The target is ureidoglycolate lyase from Oceanospirillaceae.

Target sequence: MSQAPNRMPLIPRPLTREAFAPFGDVIETAGRDHFTINDGYAERFHDLANIDLAEQNGRTLLSIFRARPRPRPIVITMMERHPLSSQAFIPLYSVPFLVLVAPAGAEPTLENLTLFRTNGRQGVNFARGVWHFPLLVEQENQEFLIVDRGGPEKNCDLFYFEGVLGEIPAAT

Starting minibinder: MTDEEVARKILSLTSEEMAAFRAYANVYYYYQRDLINGYEAPLTEEEERILKEYDEKFRSIVE

A model of the two together, with the target as the first chain:
């Protein structure tokens, strides 16, 4: 019996608000409405994300994730979701990163996985219940401000794939 | 373990083992989160049974 890999390659596409709209918000300034404040010394890009943390008296947490790249190829063995809240990832450095999602509701499938690459000036906010893969970075020591829910309630569901798995191949 | 090594272990599971693994992984996640974050959310009897029965077999896959 030959050892055939049971893998489907995932190819990133550029992150845009339009393409990401089913999954949540893109936190960015390019092309966004804004107005001057503070006597003209600042611009406010208002209301970029729907932060949704209050279910069952959840409190807001601010955390920093310092991440490193996974060894390539990255095999998509699982996805997670947060049924009680949104979760925002805001890069502290202007460096691109990867975002892998599937629609909220039903269990994720290979066919409904979408892989995005950010342009180095974008954060994301996952809407409540959207399936996502843990934070994926392409360089060492990338840091993110995380805005998510605190509370004792169960707020992370894990789904492990079987059969054919998605993979993110070695970068070129 | 690398993602490839984890994938190989998961793909070697029978259907019955896979169902047990999925249950174990979700229970392990909450146990680990609560321990780290200091939440007092005791395991149910079923959750304790799942950990006791499967921890030796599955822990390395989710660590």

Every structure here, and every gain, loss or tie in binding, is a computational estimate rather than a measurement.

## Mutant 1: Y29L and R33N

When Y29L and R33N are introduced, the predicted complex is about as tight as before, so neither is kept. Leu29 lies against the target's Cys156 and Leu158 just as the tyrosine does, suggesting that the ring is dispensable. Asn33 gives up the arginine's hydrogen bonds to the target backbone at Pro152 and Glu153. Nearby binder residues may compensate: Tyr30 moves its hydrogen bonding from target Asn155 and Cys156 to Pro152, and Asp34 settles against that proline.

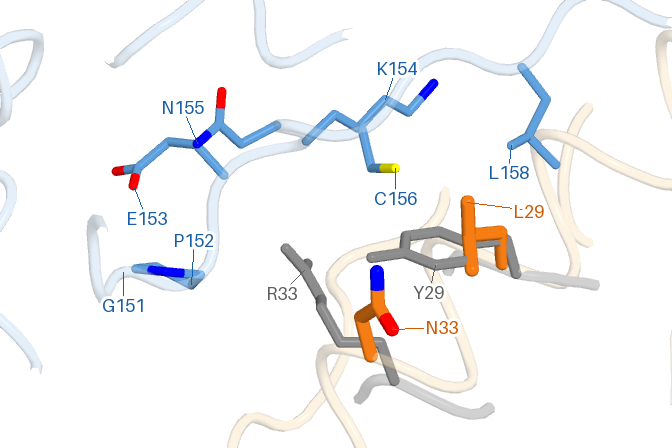
Y29L and R33N near target Pro152, Glu153, Cys156 and Leu158, with old side chains gray, new ones orange and target residues blue. Here and below, any dashes link polar atoms that lie close in one sampled model; the text follows the consensus of the predictions, so the two can differ.

## Mutant 2: N26V and Y39T

Applied to the starting design, N26V and Y39T strongly disfavor predicted binding. Asn26, in the binder's second helix, hydrogen-bonds to the backbone of target Leu158, while Tyr39, in a binder loop, does the same with target Gly151. The mutant can't be placed reliably, but I suspect both bonds suffer, since valine's side chain is nonpolar and threonine is much shorter than tyrosine.

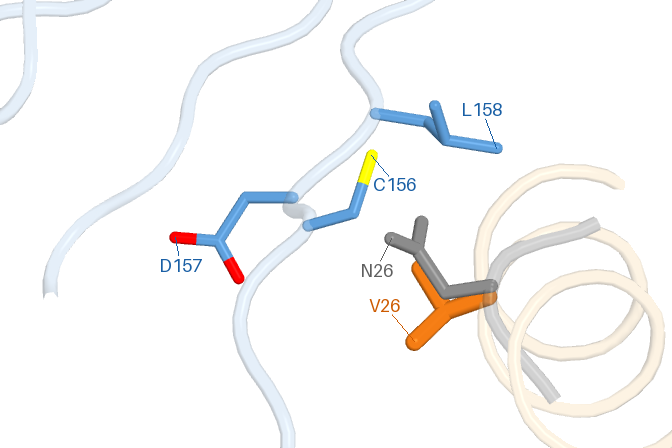
N26V laid onto the earlier design's pose, beside target Cys156, Asp157 and Leu158.

## Mutant 3: D3R and A7S

I'd call D3R with A7S a big loser for predicted binding. In the binder's first helix, Asp3 forms a salt bridge with target Arg70, and both Asp3 and Ala7 rest on target Val75. With no trustworthy model of the new complex, I can only infer that arginine turns an attraction into a repulsion, while serine adds polarity at a hydrophobic contact.

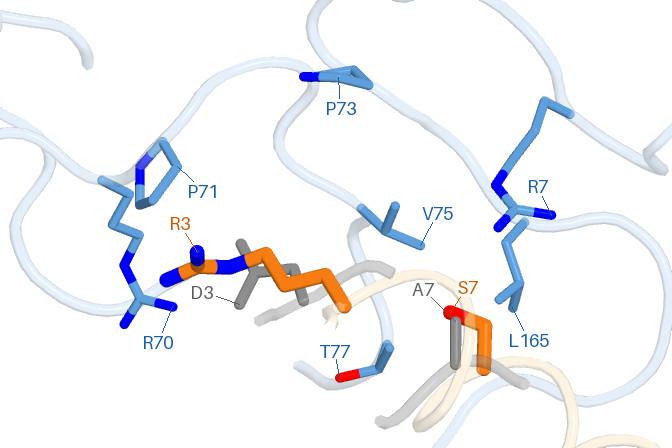
D3R and A7S with target Arg70, Pro73 and Val75.

## Mutant 4: M18L and Y30M

Predicted binding after M18L and Y30M: sharply reduced. The binder's Met18 normally touches target Tyr160 and Glu162, and its Tyr30 hydrogen-bonds to the target backbone at Asn155 and Cys156. Methionine has no hydroxyl to make those bonds, which may matter, but the mutant's position is too uncertain to read new contacts from.

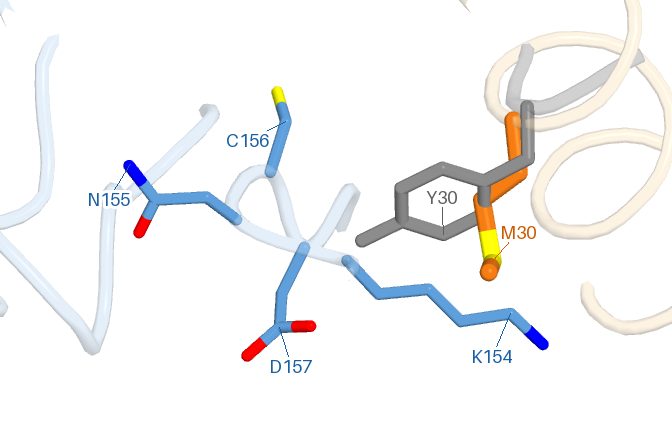
Y30M overlaid on the earlier design's pose, with target Lys154 through Asp157.

## Mutant 5: D3S and N26D

With D3S and N26D in place, the modelled complex is much weaker. Ser3 finds a hydrogen bond to the backbone of target Val75 but gives up the salt bridge to Arg70. Asp26 loses its grip on target Leu158 and only grazes Lys154. Aspartate is nearly the shape of asparagine but cannot donate a side-chain hydrogen bond, so the site may need a donor.

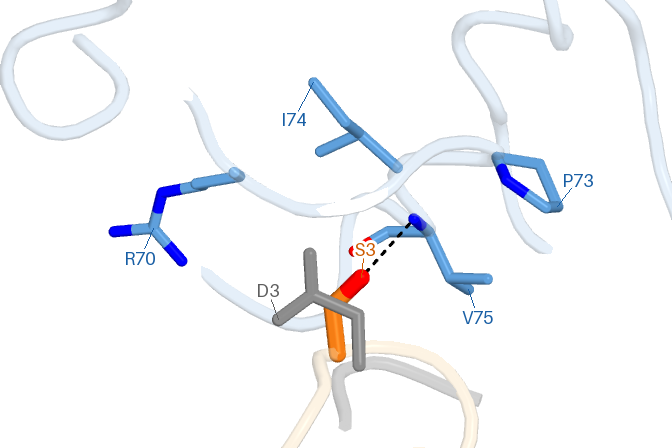
D3S among target Arg70, Pro73, Ile74 and Val75.

## Mutant 6: M18I and N26F

M18I and N26F together work heavily against predicted binding, and no dependable binding arrangement emerges. Phenylalanine puts a bulky ring where the binder's amide meets the backbone of target Leu158. Isoleucine branches close to the helix and may not reach target Tyr160 as methionine does. Either could contribute.

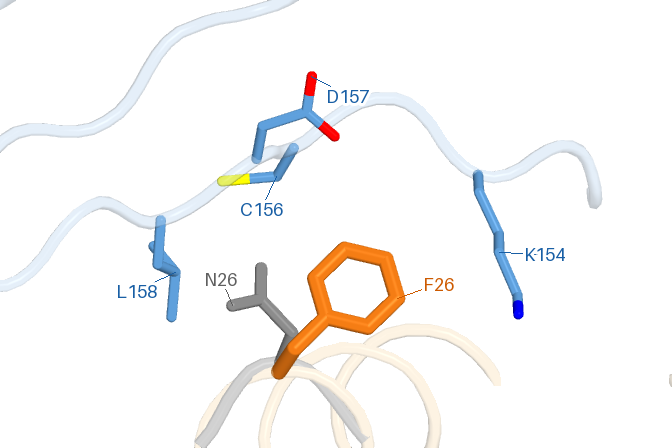
N26F placed on the earlier design's pose, near target Lys154, Cys156 and Leu158.

## Mutant 7: F21Y and N26L

I'd rate F21Y plus N26L a heavy loss for computed binding. Tyr21 keeps the phenylalanine's contact with target Tyr160. Leu26 still touches target Leu158 but cannot hydrogen-bond to it, and the binder's Arg22 also loses its bond to the Tyr160 backbone. My reading is that hydrophobic contact is a poor substitute for polar bonds along this target strand.

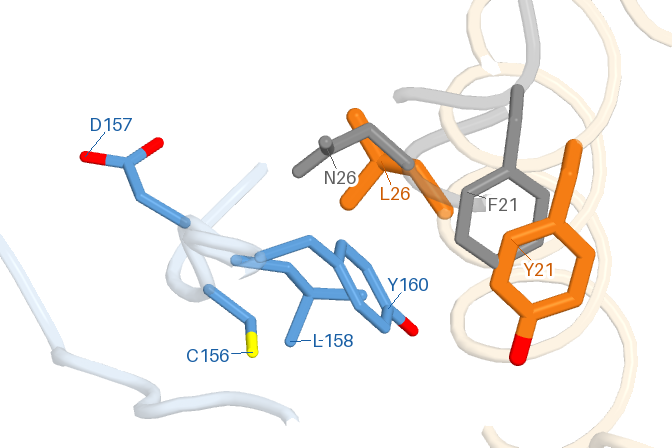
F21Y and N26L beside target Leu158 and Tyr160.

## Mutant 8: E4M and F21M

Expected binding after E4M and F21M: far lower. The binder's Glu4 only brushes target Arg7, Pro73 and Val75, whereas its Phe21 sits against target Tyr160. Swapping a rigid ring for a flexible chain could loosen that contact, though there is no credible model of the complex to check this against.

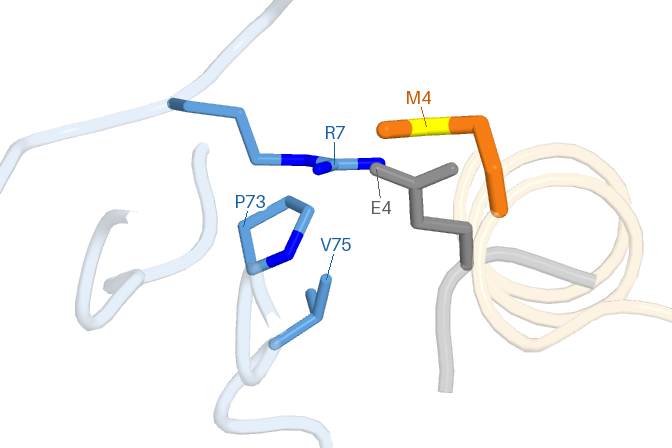
E4M superimposed on the earlier design's pose, with target Arg7, Pro73 and Val75.

## Mutant 9: I10L and R33Q

When I10L and R33Q go in, the predicted complex is tighter. This becomes the best design so far, and both edits carry forward. Leu10 keeps the isoleucine's contact with target Tyr160 but drops Thr77. Gln33 makes no lasting contact, giving up the arginine's bonds to target Pro152 and Glu153.

Elsewhere, the binder's Arg22 gains packing against target Glu162, and its Tyr30 and Asp34 engage target Pro152, while its Leu11 loses contacts. A similar shift toward Pro152 brings no predicted gain in mutant 1, so the contacts don't fully explain this result.

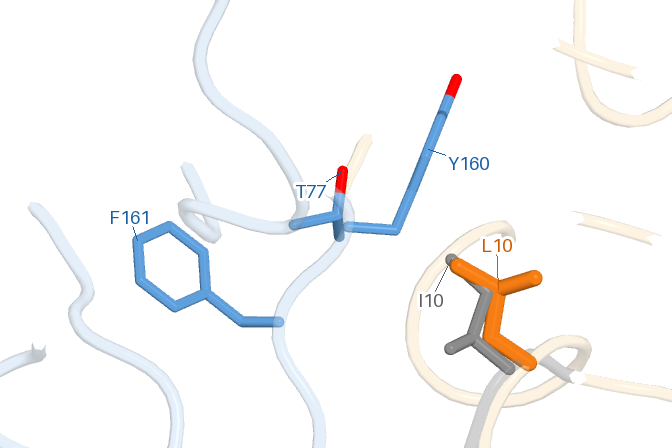
I10L next to target Thr77, Tyr160 and Phe161.

## Mutant 10: A7L and R22K

Applied to the new best design so far, A7L and R22K strongly disfavor modelled binding. Leu7 meets target Thr77 and Leu165 instead of Val75, perhaps because it can't fit where alanine does. Lys22 retains the salt bridge to target Glu162 but loses the arginine's packing and its bond to the Tyr160 backbone. Charge is probably only part of what the broad guanidinium group supplies.

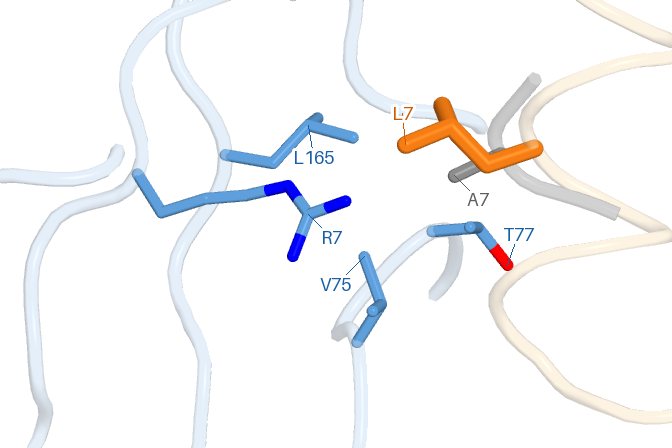
A7L with target Arg7, Val75, Thr77 and Leu165.

## Mutant 11: E4V and Y29L

I'd call E4V with Y29L a loser for predicted binding. Val4 rests on target Pro73, which the glutamate only skims, and Leu29 preserves the tyrosine's contacts with target Cys156 and Leu158. Nothing in those contacts accounts for the drop. Y29L is also part of a neutral pair in mutant 1, but the different background and partner keep me from blaming E4V alone.

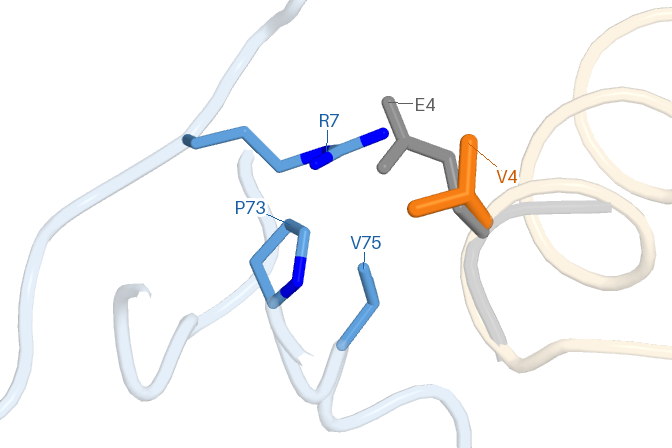
E4V beside target Arg7, Pro73 and Val75.

## Mutant 12: A7N and Y39M

Computed binding after A7N and Y39M: greatly reduced, with no convincing placement on the target. Asparagine brings a larger, polar group to the spot where the binder's Ala7 meets target Val75. Methionine removes the hydroxyl and ring that the binder's Tyr39 presents to target Gly151 and Pro152. Both are plausible costs.

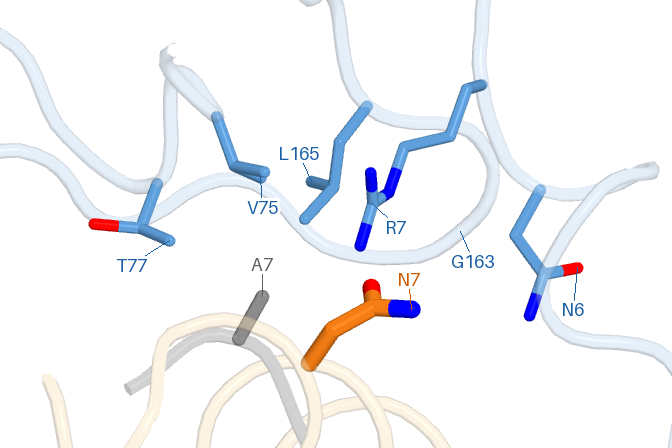
A7N near target Arg7, Val75, Thr77 and Leu165.

## Mutant 13: E4W and N26H

Once E4W and N26H are introduced, the complex is predicted to be far weaker, and its geometry is unresolved. Tryptophan adds a lot of bulk at the rim near target Pro73. Histidine can donate a hydrogen bond, but its ring may not present the donor to the backbone of target Leu158 as asparagine does.

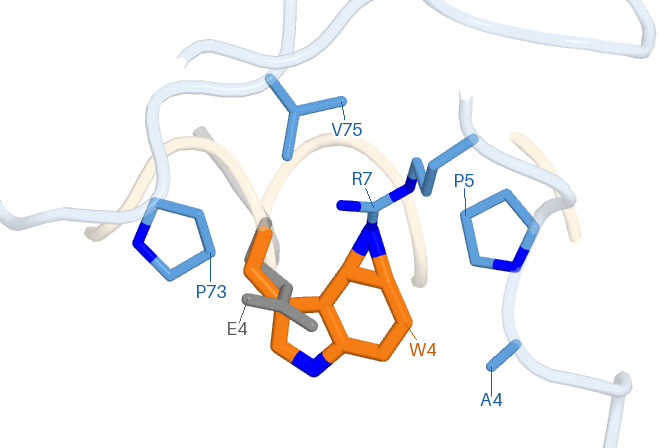
E4W with target Pro5, Arg7, Pro73 and Val75.

## Mutant 14: N26V and D34S

On the best design so far, N26V and D34S disfavor predicted binding. Val26 has no hydrogen bond to target Leu158 and hardly reaches it, while Ser34 lacks the aspartate's contact with target Pro152. The binder's Met18 and Arg22 also stop packing against target Glu162, which suggests a looser fit along the second helix.

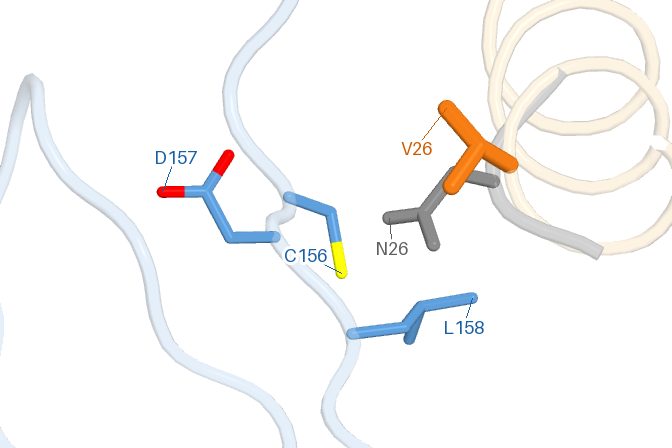
N26V alongside target Cys156, Asp157 and Leu158.

## Mutant 15: E4Y and A7T

I'd put E4Y with A7T down as a major loss in expected binding. Tyr4 finds no stable partner in place of the glutamate's glancing contacts. Thr7 still touches target Val75, but the binder's Asp3 comes off Ile74 and Val75, and its Met18 comes off target Tyr160. The branched threonine may be nudging the first helix out of position, though I can't separate its effect from the tyrosine's.

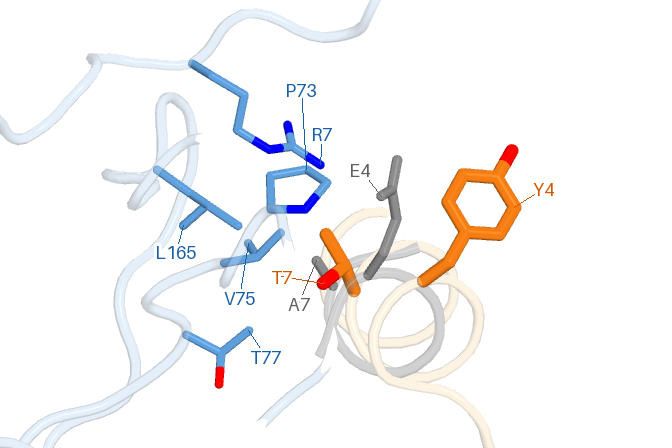
E4Y and A7T near target Pro73, Val75 and Thr77.

## Mutant 16: D3N and E47L

Modelled binding after D3N and E47L: much reduced. Asn3 hydrogen-bonds to target Arg70 and the Val75 backbone, but it has no charge for the original salt bridge. In the binder's third helix, Leu47 loses the glutamate's salt bridge to target Lys154 and picks up nothing. The likely lesson is that the new neutral contacts don't make up for the lost charge pairing.

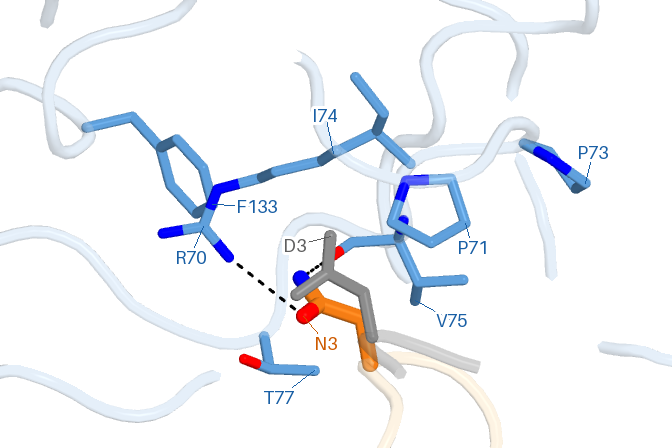
D3N among target Arg70, Pro71, Ile74 and Val75.

## Mutant 17: N26M and D34F

With N26M and D34F, the computed complex is much less tight. Met26 lies against target Asp157 and Leu158 without the asparagine's backbone bond, and Phe34 simply takes over the aspartate's contact with target Pro152. The binder's Tyr29 also loses touch with target Cys156. Again, extra hydrophobic surface seems unable to replace a well-placed amide.

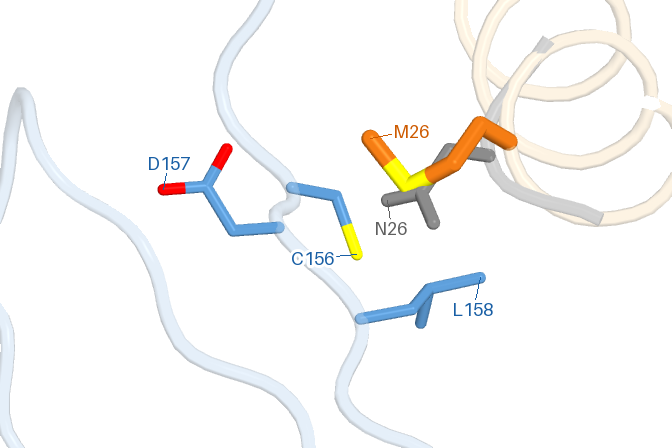
N26M beside target Cys156, Asp157 and Leu158.

## Mutant 18: M18R and N26K

Added to the best design so far, M18R and N26K weigh heavily against predicted binding. Arg18 keeps the methionine's contact with target Glu162 but not Tyr160. Lys26 leaves target Leu158 and settles nowhere else, and the binder's Arg22 loses packing too. The target's acidic Asp157 and Glu162 lie along this stretch, yet neither new charge forms a salt bridge.

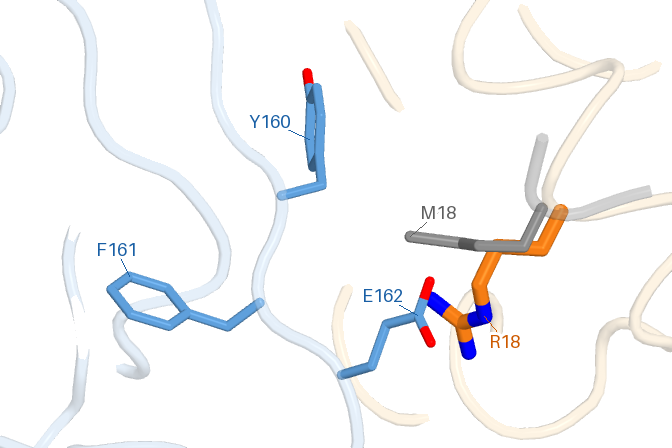
M18R with target Tyr160, Phe161 and Glu162.

## Mutant 19: Y28N and Y29N

I'd call Y28N with Y29N a winner for predicted binding, and both edits are kept. Binder position 28 has no persistent target contact before or after. Asn29 still touches target Leu158 and replaces the tyrosine's packing against Cys156 with a hydrogen bond to its backbone.

The binder's Tyr30 now lies against target Cys156 and bonds to Asp157 instead of Pro152, while its Arg22 gains contact with target Phe159. The new backbone bond is an appealing explanation, but no mutant separates Y29N from Y28N.

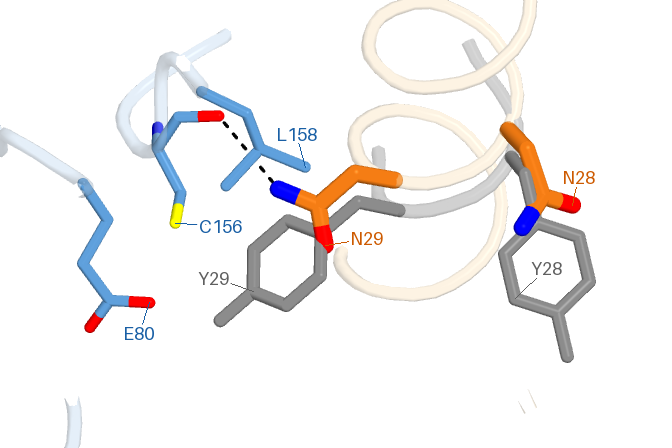
Y28N and Y29N with target Glu80, Cys156 and Leu158.

## What this target wants

Mutant 19 is the best design overall. It carries I10L, Y28N, Y29N and R33Q, and is predicted to bind far better than the starting design, with a confidently modelled interface.

Final sequence: MTDEEVARKLLSLTSEEMAAFRAYANVNNYYQQDLINGYEAPLTEEEERILKEYDEKFRSIVE

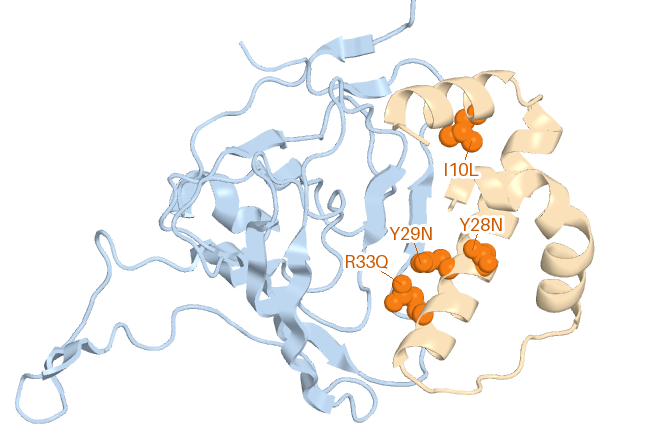
The whole final complex, with the target pale blue, the binder pale orange and side chains that differ from the start as orange spheres.

The predictions favor a helix whose side chains hydrogen-bond to the target backbone from Cys156 to Tyr160. The binder's Asn29, Asn26 and Arg22 bond to Cys156, Leu158 and Tyr160, respectively. Beside them, the binder's hydrophobic Leu10, Met18, Phe21 and Ala25 gather around target Tyr160, and its Tyr30 and Tyr39 combine packing with hydrogen bonds from target Gly151 to Asp157.

They also favor acids at binder positions 3 and 47, facing target Arg70 and Lys154, and a small alanine at 7 against target Val75. The binder's original Tyr28, Tyr29 and Arg33 appear dispensable.

Because the edits all come in pairs, each positional preference is an inference. The most consistent warning is against replacing the binder's Asn26: every mutant that does so is predicted to bind worse, whether the substitute is aliphatic, aromatic or charged. The predictions also argue against enlarging the binder's Ala7, removing its salt bridges, changing its Glu4 to something hydrophobic, or trading its hydrogen bonds along the target strand for bulk.